# A nanobody against a bacterial ubiquinol-cytochrome c chaperone domain

The starting design is a 113-residue nanobody set against a mostly helical surface of a bacterial ubiquinol-cytochrome c chaperone domain-containing protein.

Target: MSFFARLFGTQSDPREQWRPLWHAIVEQAREPDWYRMCGVADTVEGRFDMITLVLSLVMLRMEEDEALAPHTALVTELFVEDMEGQLREAGIGDPTVGKRIGKLMSSMGGRLGSYRAALADEDRAALAEALKRNVTMAQEDEAHALAERMIRFHRRLERTDADALRRGEIAA

Starting design: EVQLVESGGGVVQPGGSLRLSCVASRIKFSISFIAWYRQTPGNQRDWLATIFPSYKNLYADSVKGRFTVSRDNAKNTVYLQMNSLRPEDTALYYCRDLFRNYWGQGTLVTVSS

Structure prediction before any mutation:
Amino acid sequence: MSFFARLFGTQSDPREQWRPLWHAIVEQAREPDWYRMCGVADTVEGRFDMITLVLSLVMLRMEEDEALAPHTALVTELFVEDMEGQLREAGIGDPTVGKRIGKLMSSMGGRLGSYRAALADEDRAALAEALKRNVTMAQEDEAHALAERMIRFHRRLERTDADALRRGEIAA
Amino acid sequence: EVQLVESGGGVVQPGGSLRLSCVASRIKFSISFIAWYRQTPGNQRDWLATIFPSYKNLYADSVKGRFTVSRDNAKNTVYLQMNSLRPEDTALYYCRDLFRNYWGQGTLVTVSS
């Protein structure tokens, strides 16, 4: 936050306290091992699918903590802001941006639901099937490896306290 | 279960105005992503507007400047104010929780002279 924003525009945007976490989500989704060792396609589509996967896991972590759960919408708004910006940079027409955002939100909600169900029991086979439906794979026979790494990351998030999470301390 | 209920539809002349309401049970609109859609017979539902907890409101070009979304958190209600109505605005109007993918049952708006 700039010095002038602190003096003249100091209405705190409630999303700003979660921006470090949002940046960390994007950085985690860029980790090469998702692509090289877990079979995710290193394409625009695969990288997008990884962002939604990591965001889903962080949202699941936040939902389980009463101090964090009310703020999941703010992190989701940072995702929306970033995606709207990317759509506009790609020349996707202003008339349809909101429609695209609506589809994105519905897709994100569906993915979160599938991952929540499979992770509740650490059902690796169910998780691998959900991943094949939701993630663009270069090597679909690697879906079990992706599921294993996803479960390890999920467990790490469970051990991450609320303040560390807000600071974006989620590195695998 | 989440229930969304639209109301406020009716018959209005071209150039007129209506305000639609969307009320929800079991979710808080103050932290939800709510959108309005409309549907004519034989067609897919068309997105119109989205209201966020704190992000800016978004509008389809076809309604921008004529329609306004707003929220009253104390009543857990989202509104669609429709001005300068035209015959082509005749449709069944729905609200939707985008993230949870819940739809209301719809409220009918008819614009005719």

Numbering is sequential along each chain, with no antibody scheme. The binder's CDR2 gathers around target Glu77, Val80 and Glu84, while CDR1 and CDR3 cover a largely nonpolar patch around target Met105. Framework Trp47 rests on target Gly98 and Lys99.

All structures and outcomes here are computed predictions, not laboratory measurements. Each design is built from, and compared with, the best so far, called the reference. Changes are always in the binder.

## Around target Glu77

Design 1 makes p.Ser54Gly in CDR2, where serine hydrogen-bonds to target Glu77 through both backbone and side chain. Carrying this change, the modelled complex appears far less stable than the reference. Glycine keeps only the backbone bond. The hydroxyl probably helps anchor the loop to the carboxylate, and glycine may also add flexibility.

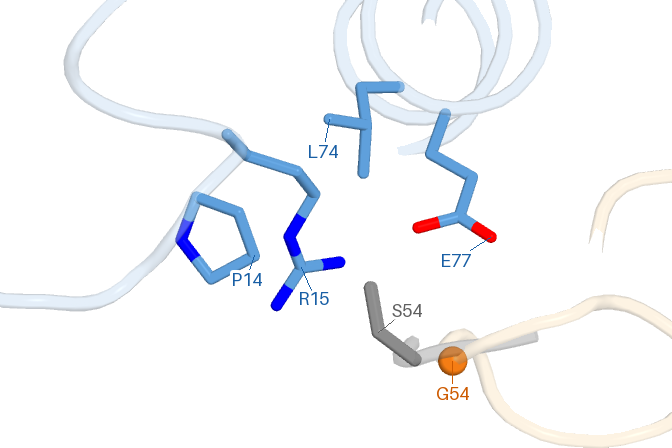
Close-up of p.Ser54Gly by target Arg15 and Glu77, with the old side chain gray, the new one orange and target residues blue. The close-ups each come from a single predicted structure, whose polar contacts are dashed; the discussion ignores those that don't recur across predictions.

Design 2 combines p.Ser54Ala, p.Tyr55His and p.Leu58Phe. Besides the Ser54 bonds, these positions supply Tyr55's contacts with target Glu77, Val80, Glu81 and Glu84, and Leu58's with target Ile101. Taken together, the changes are predicted to disfavor binding strongly. No reliable placement emerges. Losing the hydroxyl at 54 again is a plausible cause, but it cannot be separated from the other changes.

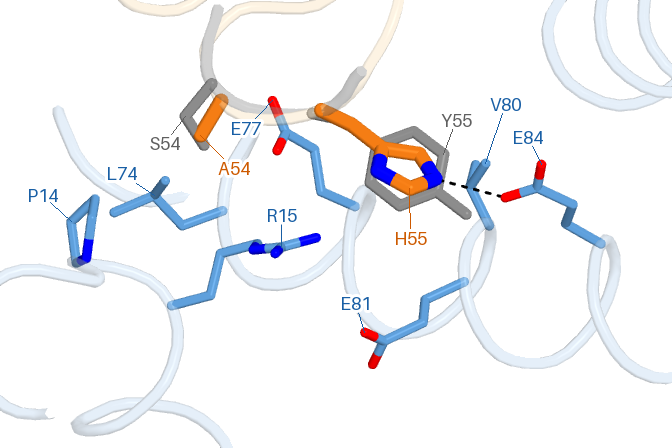
Close-up of p.Tyr55His and p.Ser54Ala with target Glu77, Val80, Glu81 and Glu84.

Design 3 combines p.Phe33Tyr, p.Tyr55Met and p.Leu98Ile. Phe33 lies against target Ala73, Thr76, Glu77 and Met105, Tyr55 hydrogen-bonds to target Glu77 and Glu84, and Leu98 covers target Gly102 and Met105. Relative to the reference, this design is predicted to bind far worse. Its position on the target is uncertain, so contacts offer no explanation, though an added hydroxyl could crowd position 33.

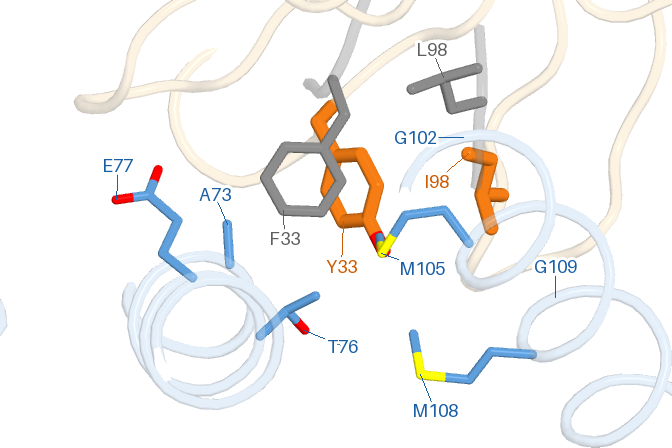
Close-up of p.Phe33Tyr and p.Leu98Ile with target Ala73, Thr76, Gly102 and Met105.

Design 4 combines p.Phe29Tyr, p.Phe33Val and p.Ser54Thr. Phe29 has no consistent target contact, Phe33 spans target Ala73 to Met105, and Ser54 holds target Glu77. With these changes, the modelled complex appears more stable, and it becomes the reference.

Thr54 preserves both hydrogen bonds, Val33 touches only target Ala73, and Tyr29 remains free. Binder Phe99 gains target Thr76, while binder Arg96 loses its bond to target Ser106. A smaller residue at 33 may let the loops settle, and threonine may stiffen CDR2, but neither effect is isolated.

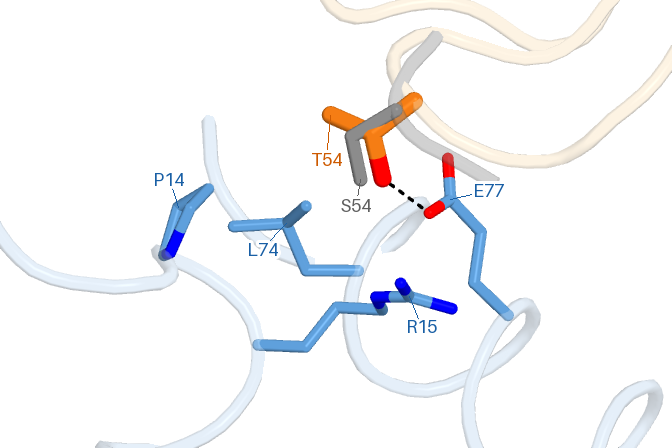
Close-up of p.Ser54Thr with target Pro14, Arg15, Leu74 and Glu77.

## CDR3 and the flank of CDR2

Design 5 makes p.Phe99Leu. This CDR3 ring sits among target Met59, Thr76, Met105, Met108 and Leu112, with a backbone hydrogen bond to target Arg116. Taken on its own, the change is predicted to favor binding, and it is carried forward. Leucine keeps the backbone bond and exchanges target Met105 and Met108 for Thr72 and Ala73. A smaller, branched hydrophobe probably fits this recess better than a flat ring.

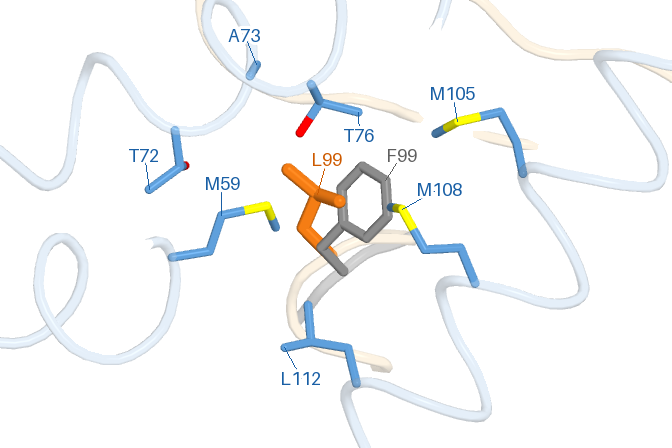
Close-up of p.Phe99Leu among target Met59, Thr72, Ala73, Thr76 and Leu112.

Design 6 combines p.Lys56Leu, p.Leu58Tyr and p.Leu98Glu. Lys56 forms a salt bridge with target Glu84 but lies near the like-charged target Arg88. Leu58 touches target Ile101, and Leu98 touches target Met105 and Gly109. Relative to the reference, the design is predicted to bind better, so all three changes stay.

Leu56 lies along target Glu77, Val80 and Glu81, with a backbone bond to Glu77. Tyr58 covers target Val80 and Ile101 and hydrogen-bonds to Glu84, engaging the acid that lysine leaves. Glu98 retains target Met105 and bonds backbone to backbone with Gly109. Some contacts elsewhere come and go, including a lost bond from binder Tyr37 to target Ser106. Broader CDR2 packing and relief of charge repulsion may both contribute.

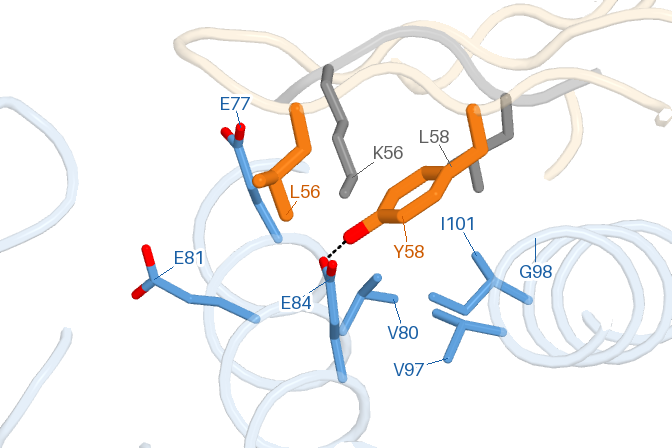
Close-up of p.Leu58Tyr and p.Lys56Leu with target Glu77, Val80, Glu84 and Ile101.

Design 7 makes p.Glu98Met, replacing the residue that touches target Met105 and bonds to Gly109. Carrying it, the modelled complex appears less stable than the reference. Methionine contacts target Met105 and Ser106, but the backbone bond disappears, as do binder Arg96's bond to target Ser106 and binder Asn101's contact with target Gly109. Glutamate may support a favorable CDR3 shape, since the earlier leucine also lacks that backbone bond.

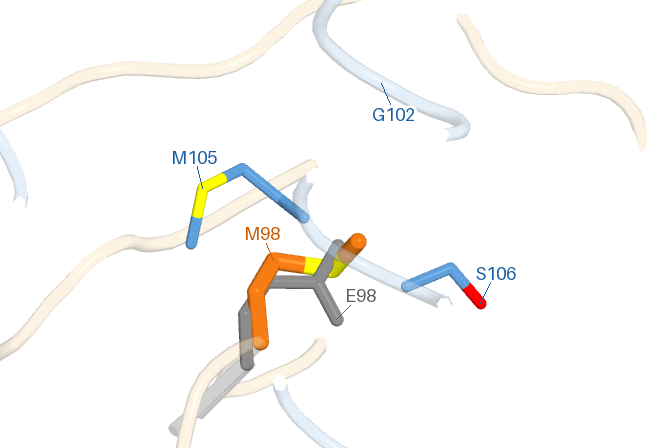
Close-up of p.Glu98Met with target Gly102, Met105 and Ser106.

## The aromatic side chains of CDR2

Design 8 combines p.Tyr29Ile, p.Phe52Asn and p.Tyr58Phe. Tyr29 now rests on target Ala69 and Pro70, Phe52 spans target Glu77, Val80, Ile101 and Met105, and Tyr58 bonds to target Glu84. As a group, the changes are predicted to disfavor binding strongly. The model finds no dependable arrangement. Removing a central hydrophobic ring and the hydroxyl at 58 could each be costly.

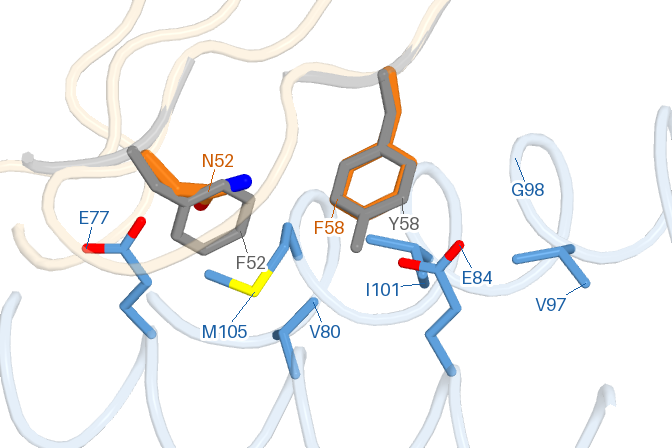
Close-up of p.Tyr58Phe and p.Phe52Asn, laid onto the reference pose, with target Val80, Glu84, Ile101 and Met105.

Design 9 makes p.Tyr58Asp alone, at the ring that covers target Val80 and Ile101 and bonds to Glu84. Relative to the reference, it is predicted to bind far worse. The binder shifts, leaving Asp58 by target Gly98 and Lys99, while binder Trp47 loses target Gly98 and Gly102. Aspartate probably fails to cover the nonpolar patch and is repelled by target Glu84.

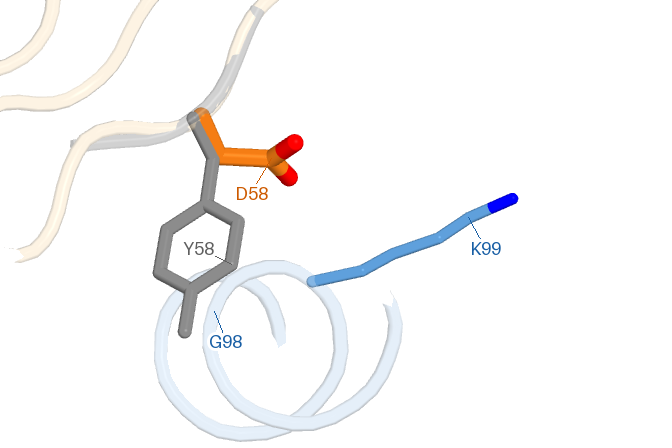
Close-up of p.Tyr58Asp with target Gly98 and Lys99, the old binder laid onto the new pose.

Design 10 combines p.Phe52Arg, p.Thr54Pro and p.Leu56Val. All three original residues contact target Glu77; Phe52 also reaches target Ile101 and Met105, Thr54 target Pro14 and Arg15, and Leu56 target Val80 and Glu81. With these changes, the modelled complex appears far less stable, and its geometry is uncertain. Proline lacks both a hydroxyl and a backbone NH, and arginine brings charge to a nonpolar patch. Either might disrupt CDR2.

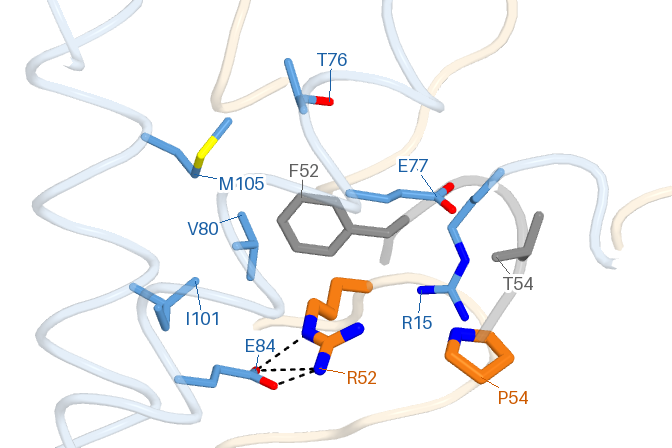
Close-up of p.Phe52Arg and p.Thr54Pro with target Arg15, Glu77, Val80, Ile101 and Met105.

Design 11 combines p.Tyr29Phe, p.Phe52Gly and p.Leu56Phe. Tyr29 touches target Ala69 and Pro70, while Phe52 and Leu56 share target Glu77 and Val80. Taken together, the changes are expected to weaken binding greatly. Gly52 only grazes target Glu77, Phe56 loses the backbone bond and target Glu81, and Phe29 has no lasting contact. Binder Lys64 also loses its salt bridge to target Asp94. The gap left at 52 is the likeliest cause, though it is not isolated.

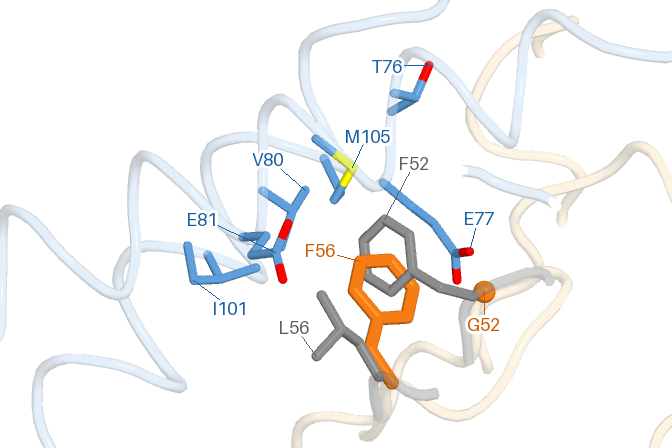
Close-up of p.Leu56Phe and p.Phe52Gly with target Glu77, Val80, Glu81, Ile101 and Met105.

## Across the three loops

Design 12 makes p.Arg100His in CDR3, where arginine just brushes target Ala69. Relative to the reference, it is predicted to bind about the same and is not adopted. Histidine makes similarly faint contact with target Glu63, suggesting that this position contributes little.

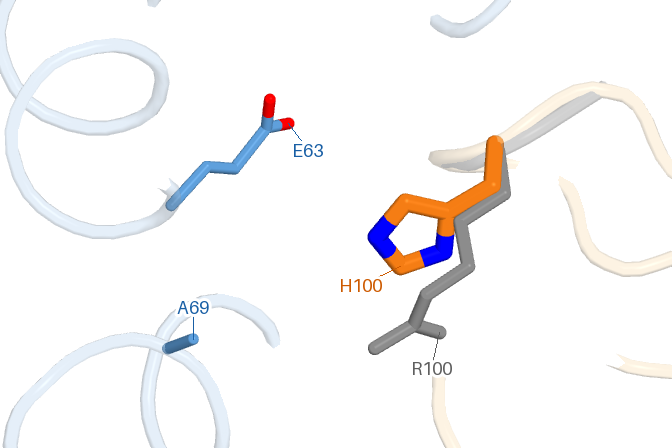
Close-up of p.Arg100His with target Glu63 and Ala69.

Design 13 makes p.Pro53Leu in CDR2, where proline nestles against target Ala73, Leu74 and Glu77. Carrying it, the modelled complex appears less stable than the reference. Leucine keeps the first two contacts but loses Glu77. Proline's rigid ring probably helps shape the turn that presents binder Thr54.

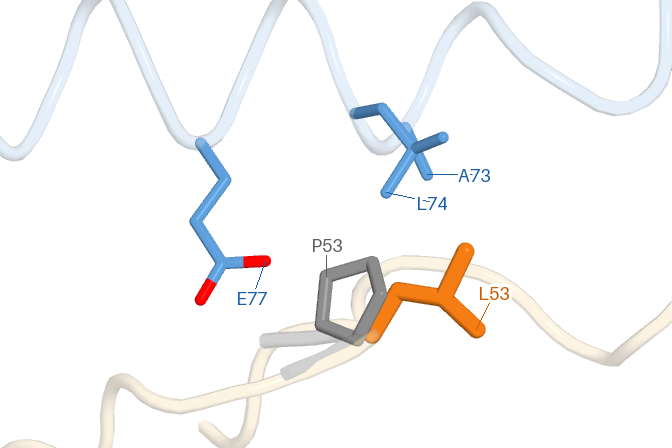
Close-up of p.Pro53Leu with target Ala73, Leu74 and Glu77.

Design 14 combines p.Lys28Glu, p.Tyr29His and p.Leu56Arg. Lys28 forms a salt bridge with target Glu66, Tyr29 touches target Ala69 and Pro70, and Leu56 lines target Glu77, Val80 and Glu81. Together, the changes appear binding-neutral in the prediction, and the reference stands.

Both CDR1 positions lose contact. Arg56 forms salt bridges with target Glu81 and Glu84 but approaches target Arg15, and binder Tyr55 loses its backbone bond to target Glu77. Gains and losses may cancel, or the CDR1 contacts may matter little.

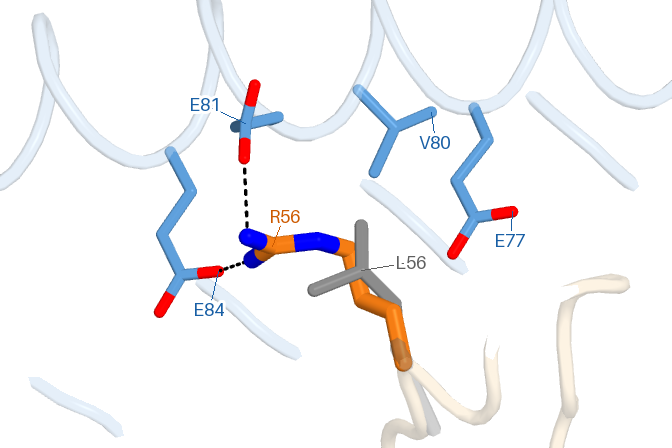
Close-up of p.Leu56Arg with target Glu77, Val80, Glu81 and Glu84.

Design 15 makes p.Tyr58Glu, replacing the partner of target Val80, Glu84 and Ile101. Relative to the reference, predicted binding is far worse. As with aspartate, the binder shifts and residue 58 ends up by target Gly98 and Lys99. Binder Phe52 loses target Val80 and Met105, and new CDR3 hydrogen bonds do not compensate. A longer acid seems no better suited to a hydrophobic patch bordered by glutamate.

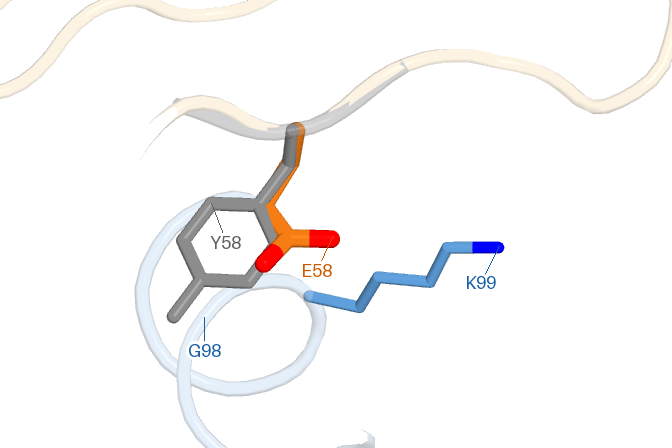
Close-up of p.Tyr58Glu with target Gly98 and Lys99, the old binder laid onto the new pose.

Design 16 combines p.Val33Tyr, p.Tyr58Met and p.Glu98Asp. Val33 touches target Ala73 and Met105, Tyr58 bonds to target Glu84, and Glu98 bonds to target Gly109. With these changes, the modelled complex appears far less stable than the reference. No trustworthy placement is available to explain this, although tyrosine could crowd position 33 and methionine cannot replace the hydroxyl at 58.

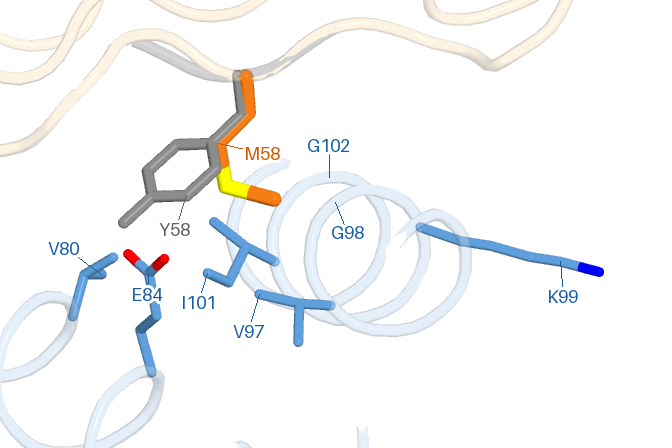
Close-up of p.Tyr58Met, laid onto the reference pose, with target Val80, Glu84 and Ile101.

Design 17 makes p.Tyr29Trp, enlarging the CDR1 ring beside target Ala69 and Pro70. Taken on its own, the change is predicted to be binding-neutral and is not kept. Tryptophan makes no consistent target contact, so this edge of the interface is probably dispensable.

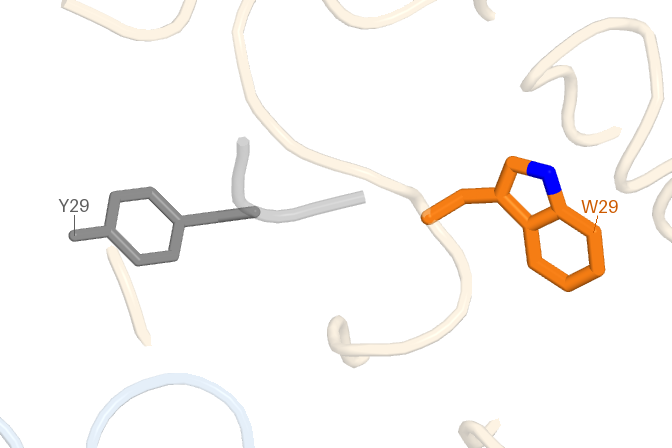
Close-up of p.Tyr29Trp, the old binder laid onto the new pose, with no target residue near enough to draw.

## The whole interface

The best overall is design 6, carrying p.Phe29Tyr, p.Phe33Val, p.Ser54Thr, p.Lys56Leu, p.Leu58Tyr, p.Leu98Glu and p.Phe99Leu. Its interface is confidently modelled, and it is predicted to bind far better than the start.

Final design: EVQLVESGGGVVQPGGSLRLSCVASRIKYSISVIAWYRQTPGNQRDWLATIFPTYLNYYADSVKGRFTVSRDNAKNTVYLQMNSLRPEDTALYYCRDELRNYWGQGTLVTVSS

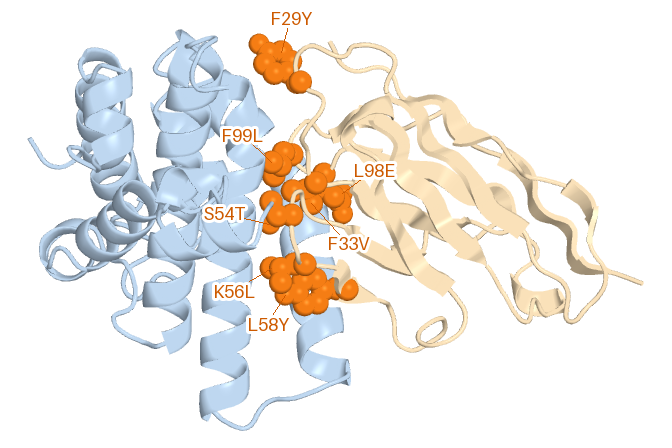
The whole final complex, target pale blue and binder pale orange, with side chains that differ from the start as orange spheres.

The predictions favor a firmly shaped CDR2 around target Glu77, with proline at binder position 53 and a small hydroxyl-bearing residue at 54. Beside these, they favor phenylalanine at 52 and tyrosine at 58 to cover target Val80 and Ile101, with the tyrosine also bonding to Glu84. Position 56 accommodates leucine, or arginine in the combination tried.

In CDR3, they favor leucine over phenylalanine at 99, against target Met59, Ala73 and Thr76, and glutamate over methionine at 98. Compact valine suits 33, though that evidence comes only from combined changes. Positions 29 and 100 look tolerant.

The clearest things to avoid are acids at 58, glycine at 54 and leucine at 53. Replacing Phe52 or placing tyrosine at 33 also accompanies large predicted losses, always alongside other changes.